The target is an archaeal protein, or possibly one domain of it, described as the cytotoxic translational repressor of a toxin-antitoxin stability system. Its binding site spans several strands and neighboring loops.

Target sequence: MFSVSLHPDVVKFLDRLAEPDRKRCVDVLKKLKEDPFTPRSGVDIKKLKGEKRVMYRLRIGDYRFEYFVEGNSVYVVEAFKRSRGYRK

Starting antibody Fv: VH: QVQLVQSGAEVKKPGASVKVSCKASGYTFTDYVIHWVRQAPGQGLEWVGWIFPKYGVTFYAQKFRGRVTMTRDTSISTAYMELSRLRSDDTAVYYCARRLSTDPRTGFGYWGRGTLVTVSS VL: QAVLTQPPSVSGAPGQRVTISCTGSSSNNLGGNYVHWYQQLPGTAPKLLIYGNNKRPSGVPDRFSGSKSGTSASLAITGLQAEDEADYYCQSPGSSGDGEVFGGGTQLTVL

Predicted starting complex, target first:
Amino acid sequence: MFSVSLHPDVVKFLDRLAEPDRKRCVDVLKKLKEDPFTPRSGVDIKKLKGEKRVMYRLRIGDYRFEYFVEGNSVYVVEAFKRSRGYRK
Amino acid sequence: QVQLVQSGAEVKKPGASVKVSCKASGYTFTDYVIHWVRQAPGQGLEWVGWIFPKYGVTFYAQKFRGRVTMTRDTSISTAYMELSRLRSDDTAVYYCARRLSTDPRTGFGYWGRGTLVTVSS
Amino acid sequence: QAVLTQPPSVSGAPGQRVTISCTGSSSNNLGGNYVHWYQQLPGTAPKLLIYGNNKRPSGVPDRFSGSKSGTSASLAITGLQAEDEADYYCQSPGSSGDGEVFGGGTQLTVL
């Protein structure tokens, strides 16, 4: 089982969310404790392309959480809301 | 050509602090976590913690929390481990190490030669 | 707190096969339970010998092999040579929040 640690900026991001969204994000982030690598139902993980260091992104609705894994530790370093661009 | 070059031996008194450096070359310093591992004379290997230079994020073994600080200077590709409130059982060779690849499921493929820290009154 | 238990010493004659065991806690999941092995010659830094349970880095002879079953891992050395006399350590991730764990080490003597 993995530990999941949040960068202080990620904690601040979560604290600014409305309660339903914050609870949803926290509940899905906790699922990384079992397996931070494998995409599965309710756990939308993508390995980031073009990064030299292997990084991952967890998608939760409009929210994105970027993390890396080292040993048995998941460290979430960035969080943001999806870009609203219409180019795609 | 990956190299981890560590600072020289240190002699300290109990209660002092020591700061060991690990200069990386032959790869992109910010892409890899640096682990610190120590070995007391005649004893086994003991993991101390790691730092990820890109973010400055650290993770320490429970035994060392409150006494160890790991930092880095990305402009000179150098990682540091500082251990405070030294005592005689902190006498050890302190190694920096990097995983074989960016896959975190690989072992420590690259090691510094070690820095002997001697703590004696 | 996870612990990796190794025999303190093993010995073998040149040309023989020896194994070194590493016994730990139950597995957590695939990403958290890989076992790595290191060789340490006297006065030198450890050298990665086996990673990911059974993979050899470039330059490690195929007479070194690793395996893992449940909470137990094994390093096997065949065709034992005098230069294999060294200390051997296993390593894996610890329990949640424990980071990395090394076994206590095994001193291999070649007769």
């Amino acid at each position: 089982m993995f530990s999941v640690s949040l960068h202080p900026d990620v904690v601040k991001f979560l604290d600014r969310l409305a309660e339903p969204d914050r609870k949803r994000c926290v509940d899905v982030l906790k699922k990384l404790k079992e397996d931070p690598f494998t995409p599965r139902s309710g756990v939308d993980i993508k390995k980031l392309k073009g990064e030299k260091r292997v990084m991952y992104r967890l998608r939760i609705g409009d929210y994105r959480f970027e993390y890396f894994v080292e040993g048995n530790s998941v460290y979430v370093v960035e969080a943001f809301k999806r870009s609203r661009g219409y180019r795609k | 050509q990956v190299q981890l070059v560590q600072s020289g031996a240190e002699v300290k008194k109990p209660g002092a602090s020591v700061k060991v450096s690990c200069k990386a070359s032959g790869y992109t310093f910010t892409d890899y976590v640096i682990h610190w591992v120590r070995q007391a004379p005649g004893q086994g290997l003991e993991w101390v913690g790691w730092i990820f230079p890109k973010y400055g994020v650290t993770f320490y073994a429970q035994k060392f929390r409150g006494r160890v600080t790991m930092t880095r200077d990305t402009s000179i590709s150098t990682a540091y481990m500082e251990l405070s409130r030294l005592r005689s059982d902190d006498t050890a060779v302190y190694y920096c190490a990097r995983r074989l690849s960016t896959d975190p499921r690989t072992g420590f493929g690259y090691w510094g030669r070690g820095t002997l820290v001697t703590v004696s009154s | 707190q996870a612990v990796l238990t190794q025999p303190p010493s093993v010995s073998g004659a040149p040309g023989q096969r020896v194994t070194i065991s590493c016994t730990g806690s139950s597995s957590n999941n695939l990403g958290g339970n890989y076992v790595h092995w290191y060789q340490q010659l006297p006065g030198t830094a450890p050298k990665l010998l086996i990673y990911g349970n059974n993979k050899r880095p470039s330059g490690v002879p195929d007479r070194f092999s690793g395996s893992k079953s449940g909470t137990s891992a094994s390093l096997a050395i065949t065709g034992l040579q005098a230069e294999d006399e060294a200390d051997y350590y296993c390593q894996s991730p610890g329990s949640s929040g424990d980071g990395e764990v090394f076994g206590g080490g095994t001193q291999l003597t070649v007769l």

Numbering is sequential along each chain. Antibody residues are marked heavy or light, and all others belong to the target. Initially, the heavy chain covers a hydrophobic patch around Phe68 and surrounds acidic Glu70, while the light chain meets Ser3, Gly71 and Asn72. All structures and shifts in binding here come from computation, not measurement.

## Mutant 1

What happens with heavy Tyr55→Ser and light Gly97→Phe?

The pair is predicted to diminish binding sharply. Heavy Tyr55 lies against Met55, Phe68 and Val77, while light Gly97 grazes Ser3 and Asn72. Serine may leave the hydrophobic patch uncovered, and phenylalanine may crowd its loop, but the mutant cannot be placed reliably.

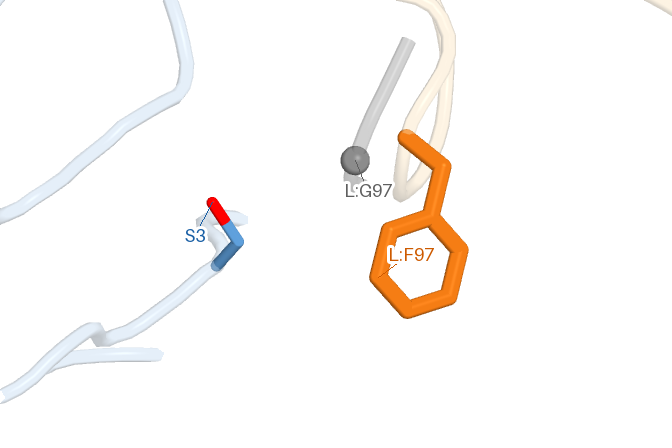
Light Gly97→Phe near Ser3, laid onto the earlier pose, with the old residue gray, the new orange and the target blue. Here and below, any dashes link polar atoms that lie close in one sampled model; the text goes by what most predictions agree on, which may be fewer bonds.

## Mutant 2

How do heavy Arg99→Tyr and light Ser96→Thr fare?

Predicted binding is greatly diminished, and no dependable pose emerges. Tyrosine cannot reproduce the salt bridge from heavy Arg99 to Glu70, a plausible cost. Light Ser96 hydrogen-bonds to the Ser3 backbone, so its replacement may also matter.

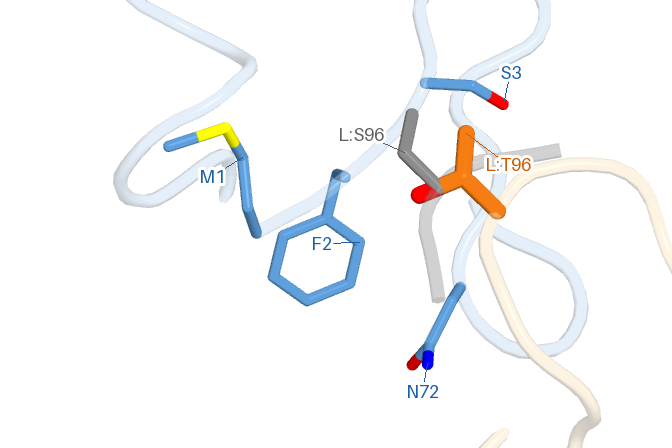
Light Ser96→Thr beside Met1, Phe2, Ser3 and Asn72.

## Mutant 3

What follows from heavy Phe52→Gly with light Asn28→His?

These changes are expected to diminish binding. The heavy Phe52 ring rests against Arg53 and Phe68, and glycine keeps neither contact. Light position 28 has no lasting contact either way, making the missing ring the likelier cause.

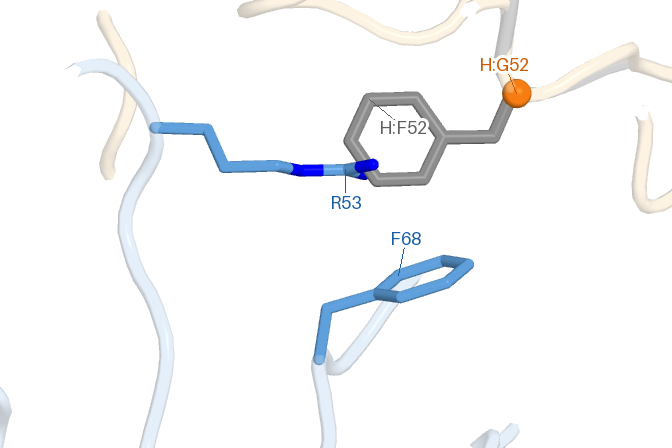
Heavy Phe52→Gly with Arg53 and Phe68.

## Mutant 4

What do heavy Lys54→Arg and light Pro93→Ala do?

They are predicted to boost binding, and both enter the baseline, the best design so far. Heavy Arg54 brushes Glu51, Arg53 and Met55, where lysine makes no steady contact. Light Ala93 sits against Gly71 and Asn72, as proline does. Arginine's reach or a less constrained light loop could be responsible.

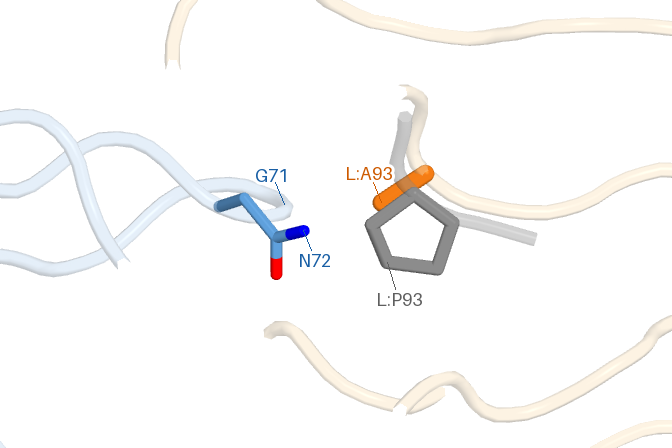
Light Pro93→Ala beside Gly71 and Asn72.

## Mutant 5

How does the baseline respond to heavy Phe52→Gln and light Asn33→Ser?

Modelled binding diminishes steeply, and the antibody sits differently. Heavy position 52 leaves Arg53 and Phe68 to contact Ser3 and hydrogen-bond to the Val4 backbone. Light position 33 trades a hydrogen bond with Asn72 for a faint touch on Glu70. The new contacts apparently compensate poorly.

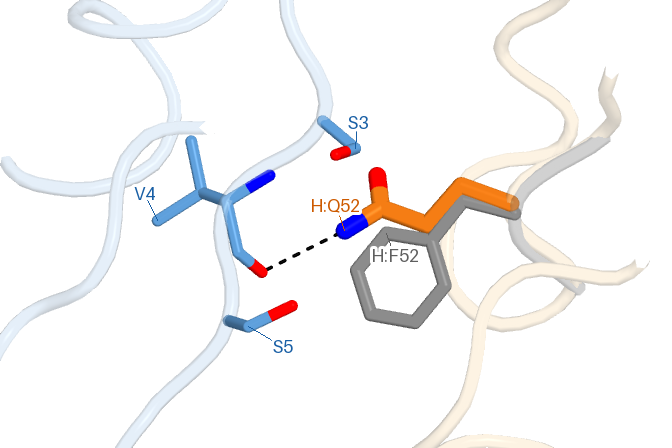
Heavy Phe52→Gln near Ser3, Val4 and Ser5, with the old binder laid onto the new pose.

## Mutant 6

What does light Gly94→Asp do alone?

It boosts predicted binding and joins the baseline. Its backbone hydrogen bond to Asn72 persists, while two neighbors gain hydrogen bonds through their own backbones: light Ser95 to the Met1 backbone, and light Gly97 to Ser3. Replacing flexible glycine may settle this loop, CDR-L3, into a better-fitting shape.

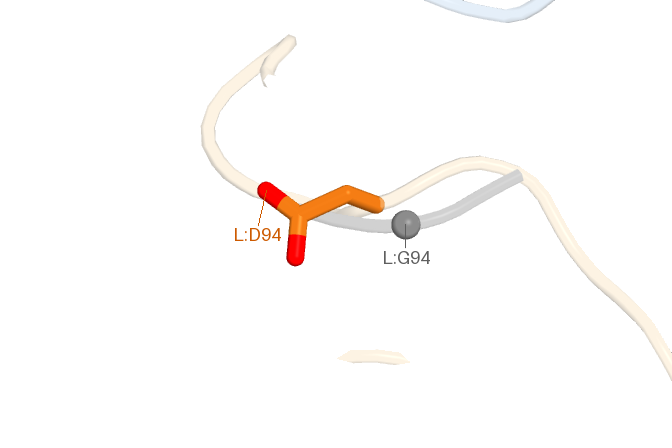
Light Gly94→Asp, with no target residue close enough to draw.

## Mutant 7

What comes of heavy Arg54→Lys with heavy Thr102→Ser?

Binding is predicted to diminish greatly. In the current baseline, heavy Arg54 forms a salt bridge with Glu51, which lysine only skims. Heavy Ser102 retains the hydrogen bond to the Lys52 backbone but, lacking threonine's methyl group, loses the packing against Lys52 and Arg53. Each conservative change thus removes an interaction.

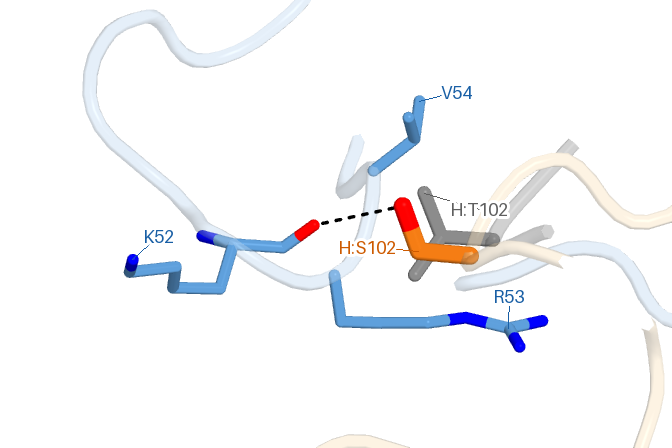
Heavy Thr102→Ser alongside Lys52, Arg53 and Val54.

## Mutant 8

Where do heavy Phe52→Ala and light Ser96→Ile lead?

They strongly diminish computed binding. Alanine still meets Phe68 but loses Arg53, and isoleucine gives up a marginal contact with Met1. Heavy Arg105 gains contact with Phe37 without rescuing the mutant. The missing aromatic ring is again a reasonable suspect.

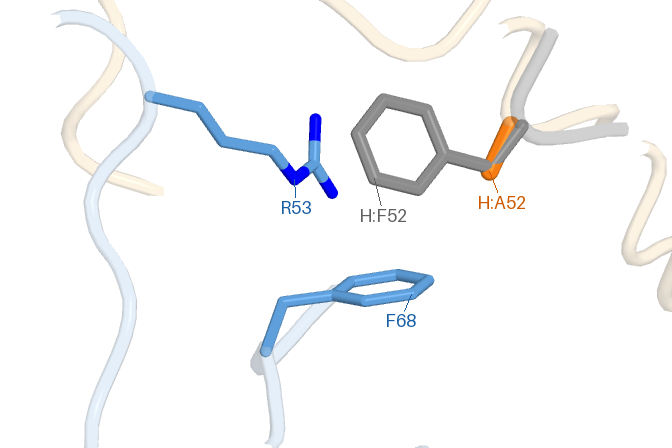
Heavy Phe52→Ala with Arg53 and Phe68.

## Mutant 9

What is the effect of heavy Tyr55→Arg and heavy Pro104→Ser?

Expected binding is much diminished. Arginine only grazes His7 and Val77, and its charge probably suits the hydrophobic patch poorly. Serine replaces proline's packing against Val69 with a hydrogen bond to that residue's backbone and contact with Glu70. Elsewhere, contacts with Val54 and Phe37 appear, but light Gly97 loses its bond to Ser3.

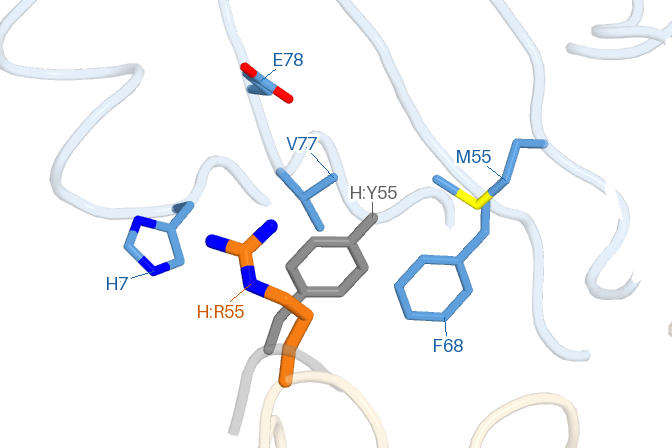
Heavy Tyr55→Arg among His7, Met55, Phe68 and Val77.

## Mutant 10

What if heavy Arg54→Lys accompanies heavy Gly109→Ala?

This combination is predicted to diminish binding. The Glu51 salt bridge disappears, while heavy position 109 makes no steady contact before or after. Two mutants now point toward arginine at heavy position 54, although neither isolates it.

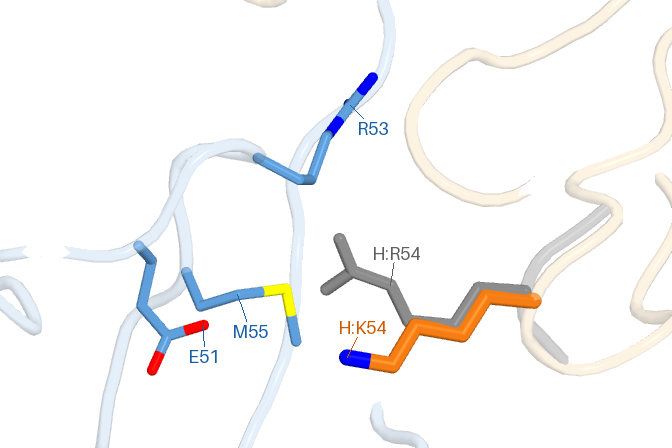
Heavy Arg54→Lys near Glu51, Arg53 and Met55.

## Mutant 11

How do heavy Arg105→Phe and light Gly31→Arg compare with the baseline?

A boost in binding is predicted, and both changes are carried forward. Heavy Phe105 settles against Phe37, adding an aromatic contact where the baseline's arginine has no stable partner. Light position 31 has no steady contact in either form, though an indirect contribution remains possible.

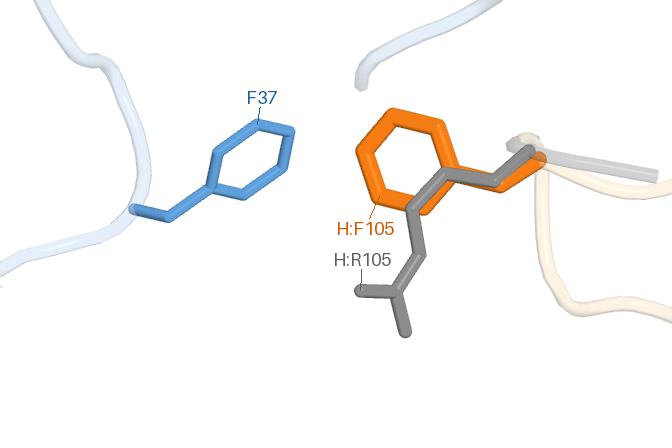
Heavy Arg105→Phe beside Phe37.

## Mutant 12

What results from heavy Phe105→Val and light Asp94→Glu?

Predicted binding is essentially unchanged, so the baseline stays. Glutamate preserves the backbone hydrogen bond to Asn72. Valine loses the Phe37 contact, suggesting that this aromatic pairing is dispensable.

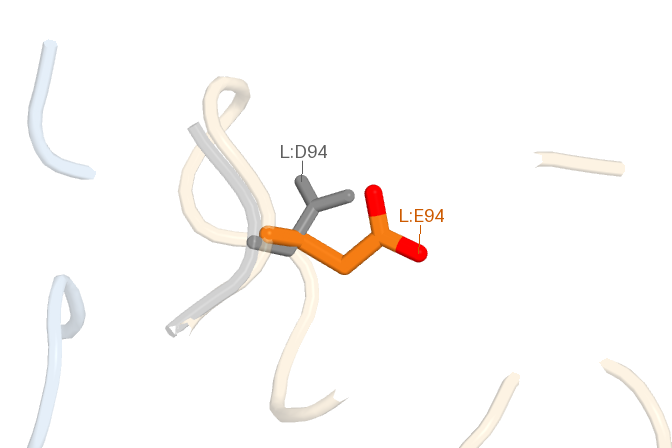
Light Asp94→Glu, with no target residue near enough to show.

## Mutant 13

How does heavy Val33→Arg fare alongside light Gly97→Gln?

Together they severely diminish modelled binding, leaving no trustworthy pose. In the baseline, heavy Val33 fits against Glu70 and the light Gly97 backbone bonds to Ser3. Either larger side chain could disrupt the fit.

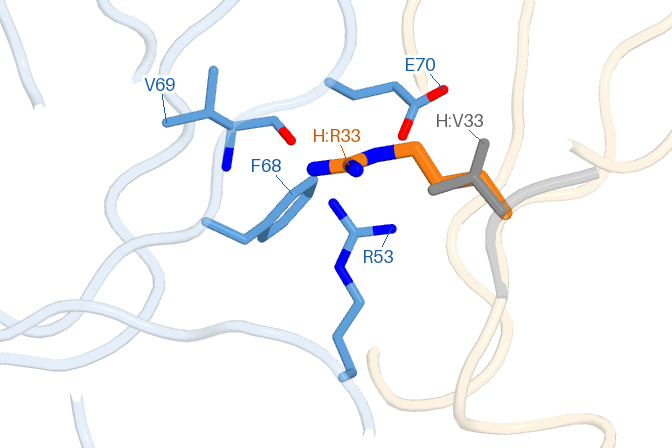
Heavy Val33→Arg laid onto the earlier pose, near Arg53, Phe68, Val69 and Glu70.

## Mutant 14

What happens when light Asp94→Glu comes with light Ser96→Pro?

Binding is expected to diminish. Glutamate keeps the backbone bond to Asn72 and proline presses against Met1, but light Ser95 loses its backbone bond to Met1. Since glutamate is tolerated in mutant 12, proline's restricted backbone is the likelier cause.

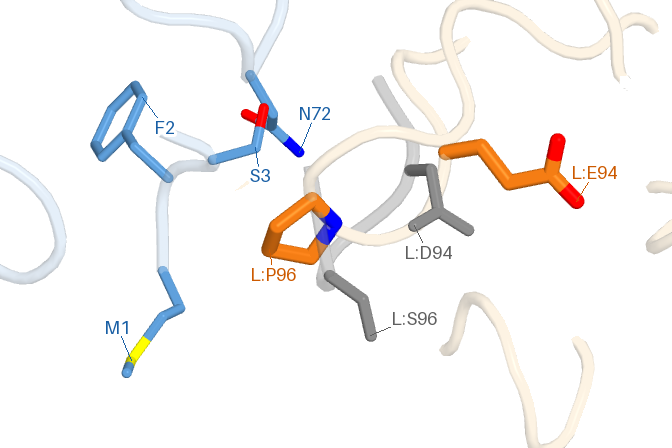
Light Ser96→Pro and light Asp94→Glu with Met1, Phe2, Ser3 and Asn72.

## Mutant 15

What does heavy Val33→Arg do by itself?

It is predicted to diminish binding drastically, again without a reliable pose. Although Glu70 offers an opposite charge, heavy His35, heavy Trp50 and heavy Arg99 already surround it. There is probably too little room for arginine.

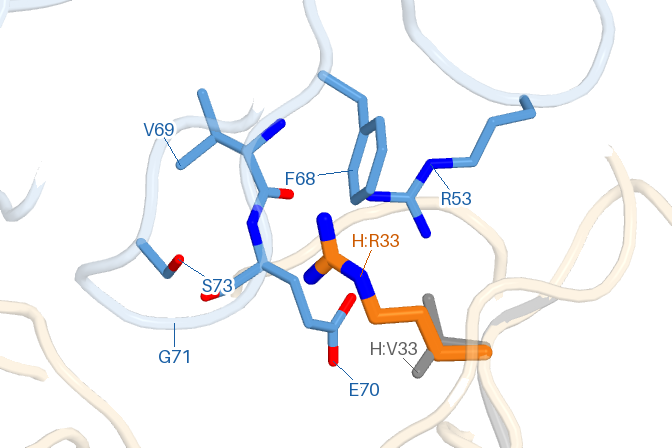
Heavy Val33→Arg overlaid on the earlier pose, with Arg53, Phe68, Glu70 and Ser73.

## Mutant 16

What difference does heavy Phe105→Pro make?

Computed binding stays about level, and the baseline is retained. Proline loses Phe37, heavy Arg54 loses its salt bridge, and heavy Asp31 replaces heavy Thr102 in packing against Lys52. The contacts do not readily explain why these losses are tolerated.

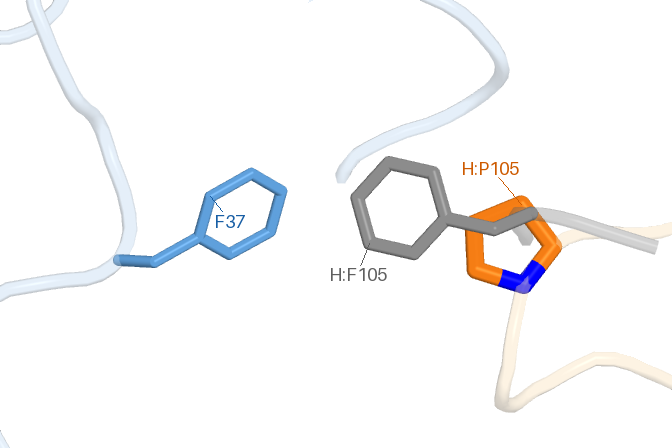
Heavy Phe105→Pro near Phe37.

## What the target wants

The best design is mutant 11, predicted to bind far better than the start. It carries heavy Lys54→Arg, heavy Arg105→Phe, light Gly31→Arg, light Pro93→Ala and light Gly94→Asp.

Final sequence: VH: QVQLVQSGAEVKKPGASVKVSCKASGYTFTDYVIHWVRQAPGQGLEWVGWIFPRYGVTFYAQKFRGRVTMTRDTSISTAYMELSRLRSDDTAVYYCARRLSTDPFTGFGYWGRGTLVTVSS VL: QAVLTQPPSVSGAPGQRVTISCTGSSSNNLRGNYVHWYQQLPGTAPKLLIYGNNKRPSGVPDRFSGSKSGTSASLAITGLQAEDEADYYCQSADSSGDGEVFGGGTQLTVL

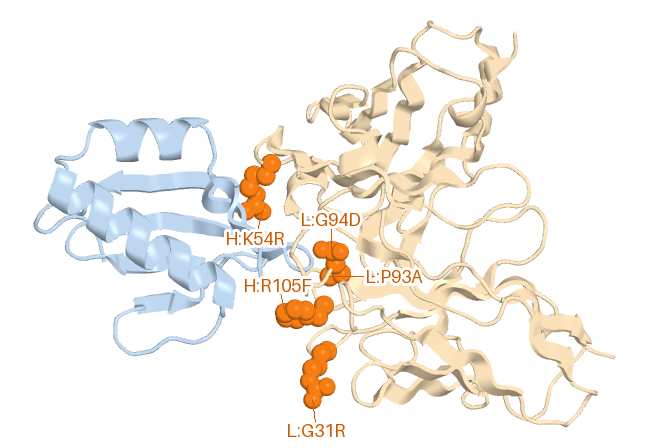
The final complex, with the target pale blue, the binder pale orange and side chains that differ from the start as orange spheres.

The predictions favor aromatic rings at heavy positions 52 and 55, covering Arg53 and the Met55, Phe68 and Val77 patch. Around Glu70, they favor compact heavy Val33 and positively charged heavy Arg99. Heavy Thr102 and heavy Arg54 suit the loop from Glu51 to Arg53, although the Glu51 salt bridge appears not to be essential. Most of these preferences rest on paired changes.

In the light chain, the predictions favor a CDR-L3 whose backbone bonds to Met1, Ser3 and Asn72, with aspartate at light position 94 and glutamate apparently tolerated. Heavy position 105 accepts several nonpolar residues, whether or not they reach Phe37. The predictions argue against stripping the central aromatic rings, placing arginine at heavy position 33 and, less certainly, putting proline at light position 96 or bulk at light position 97.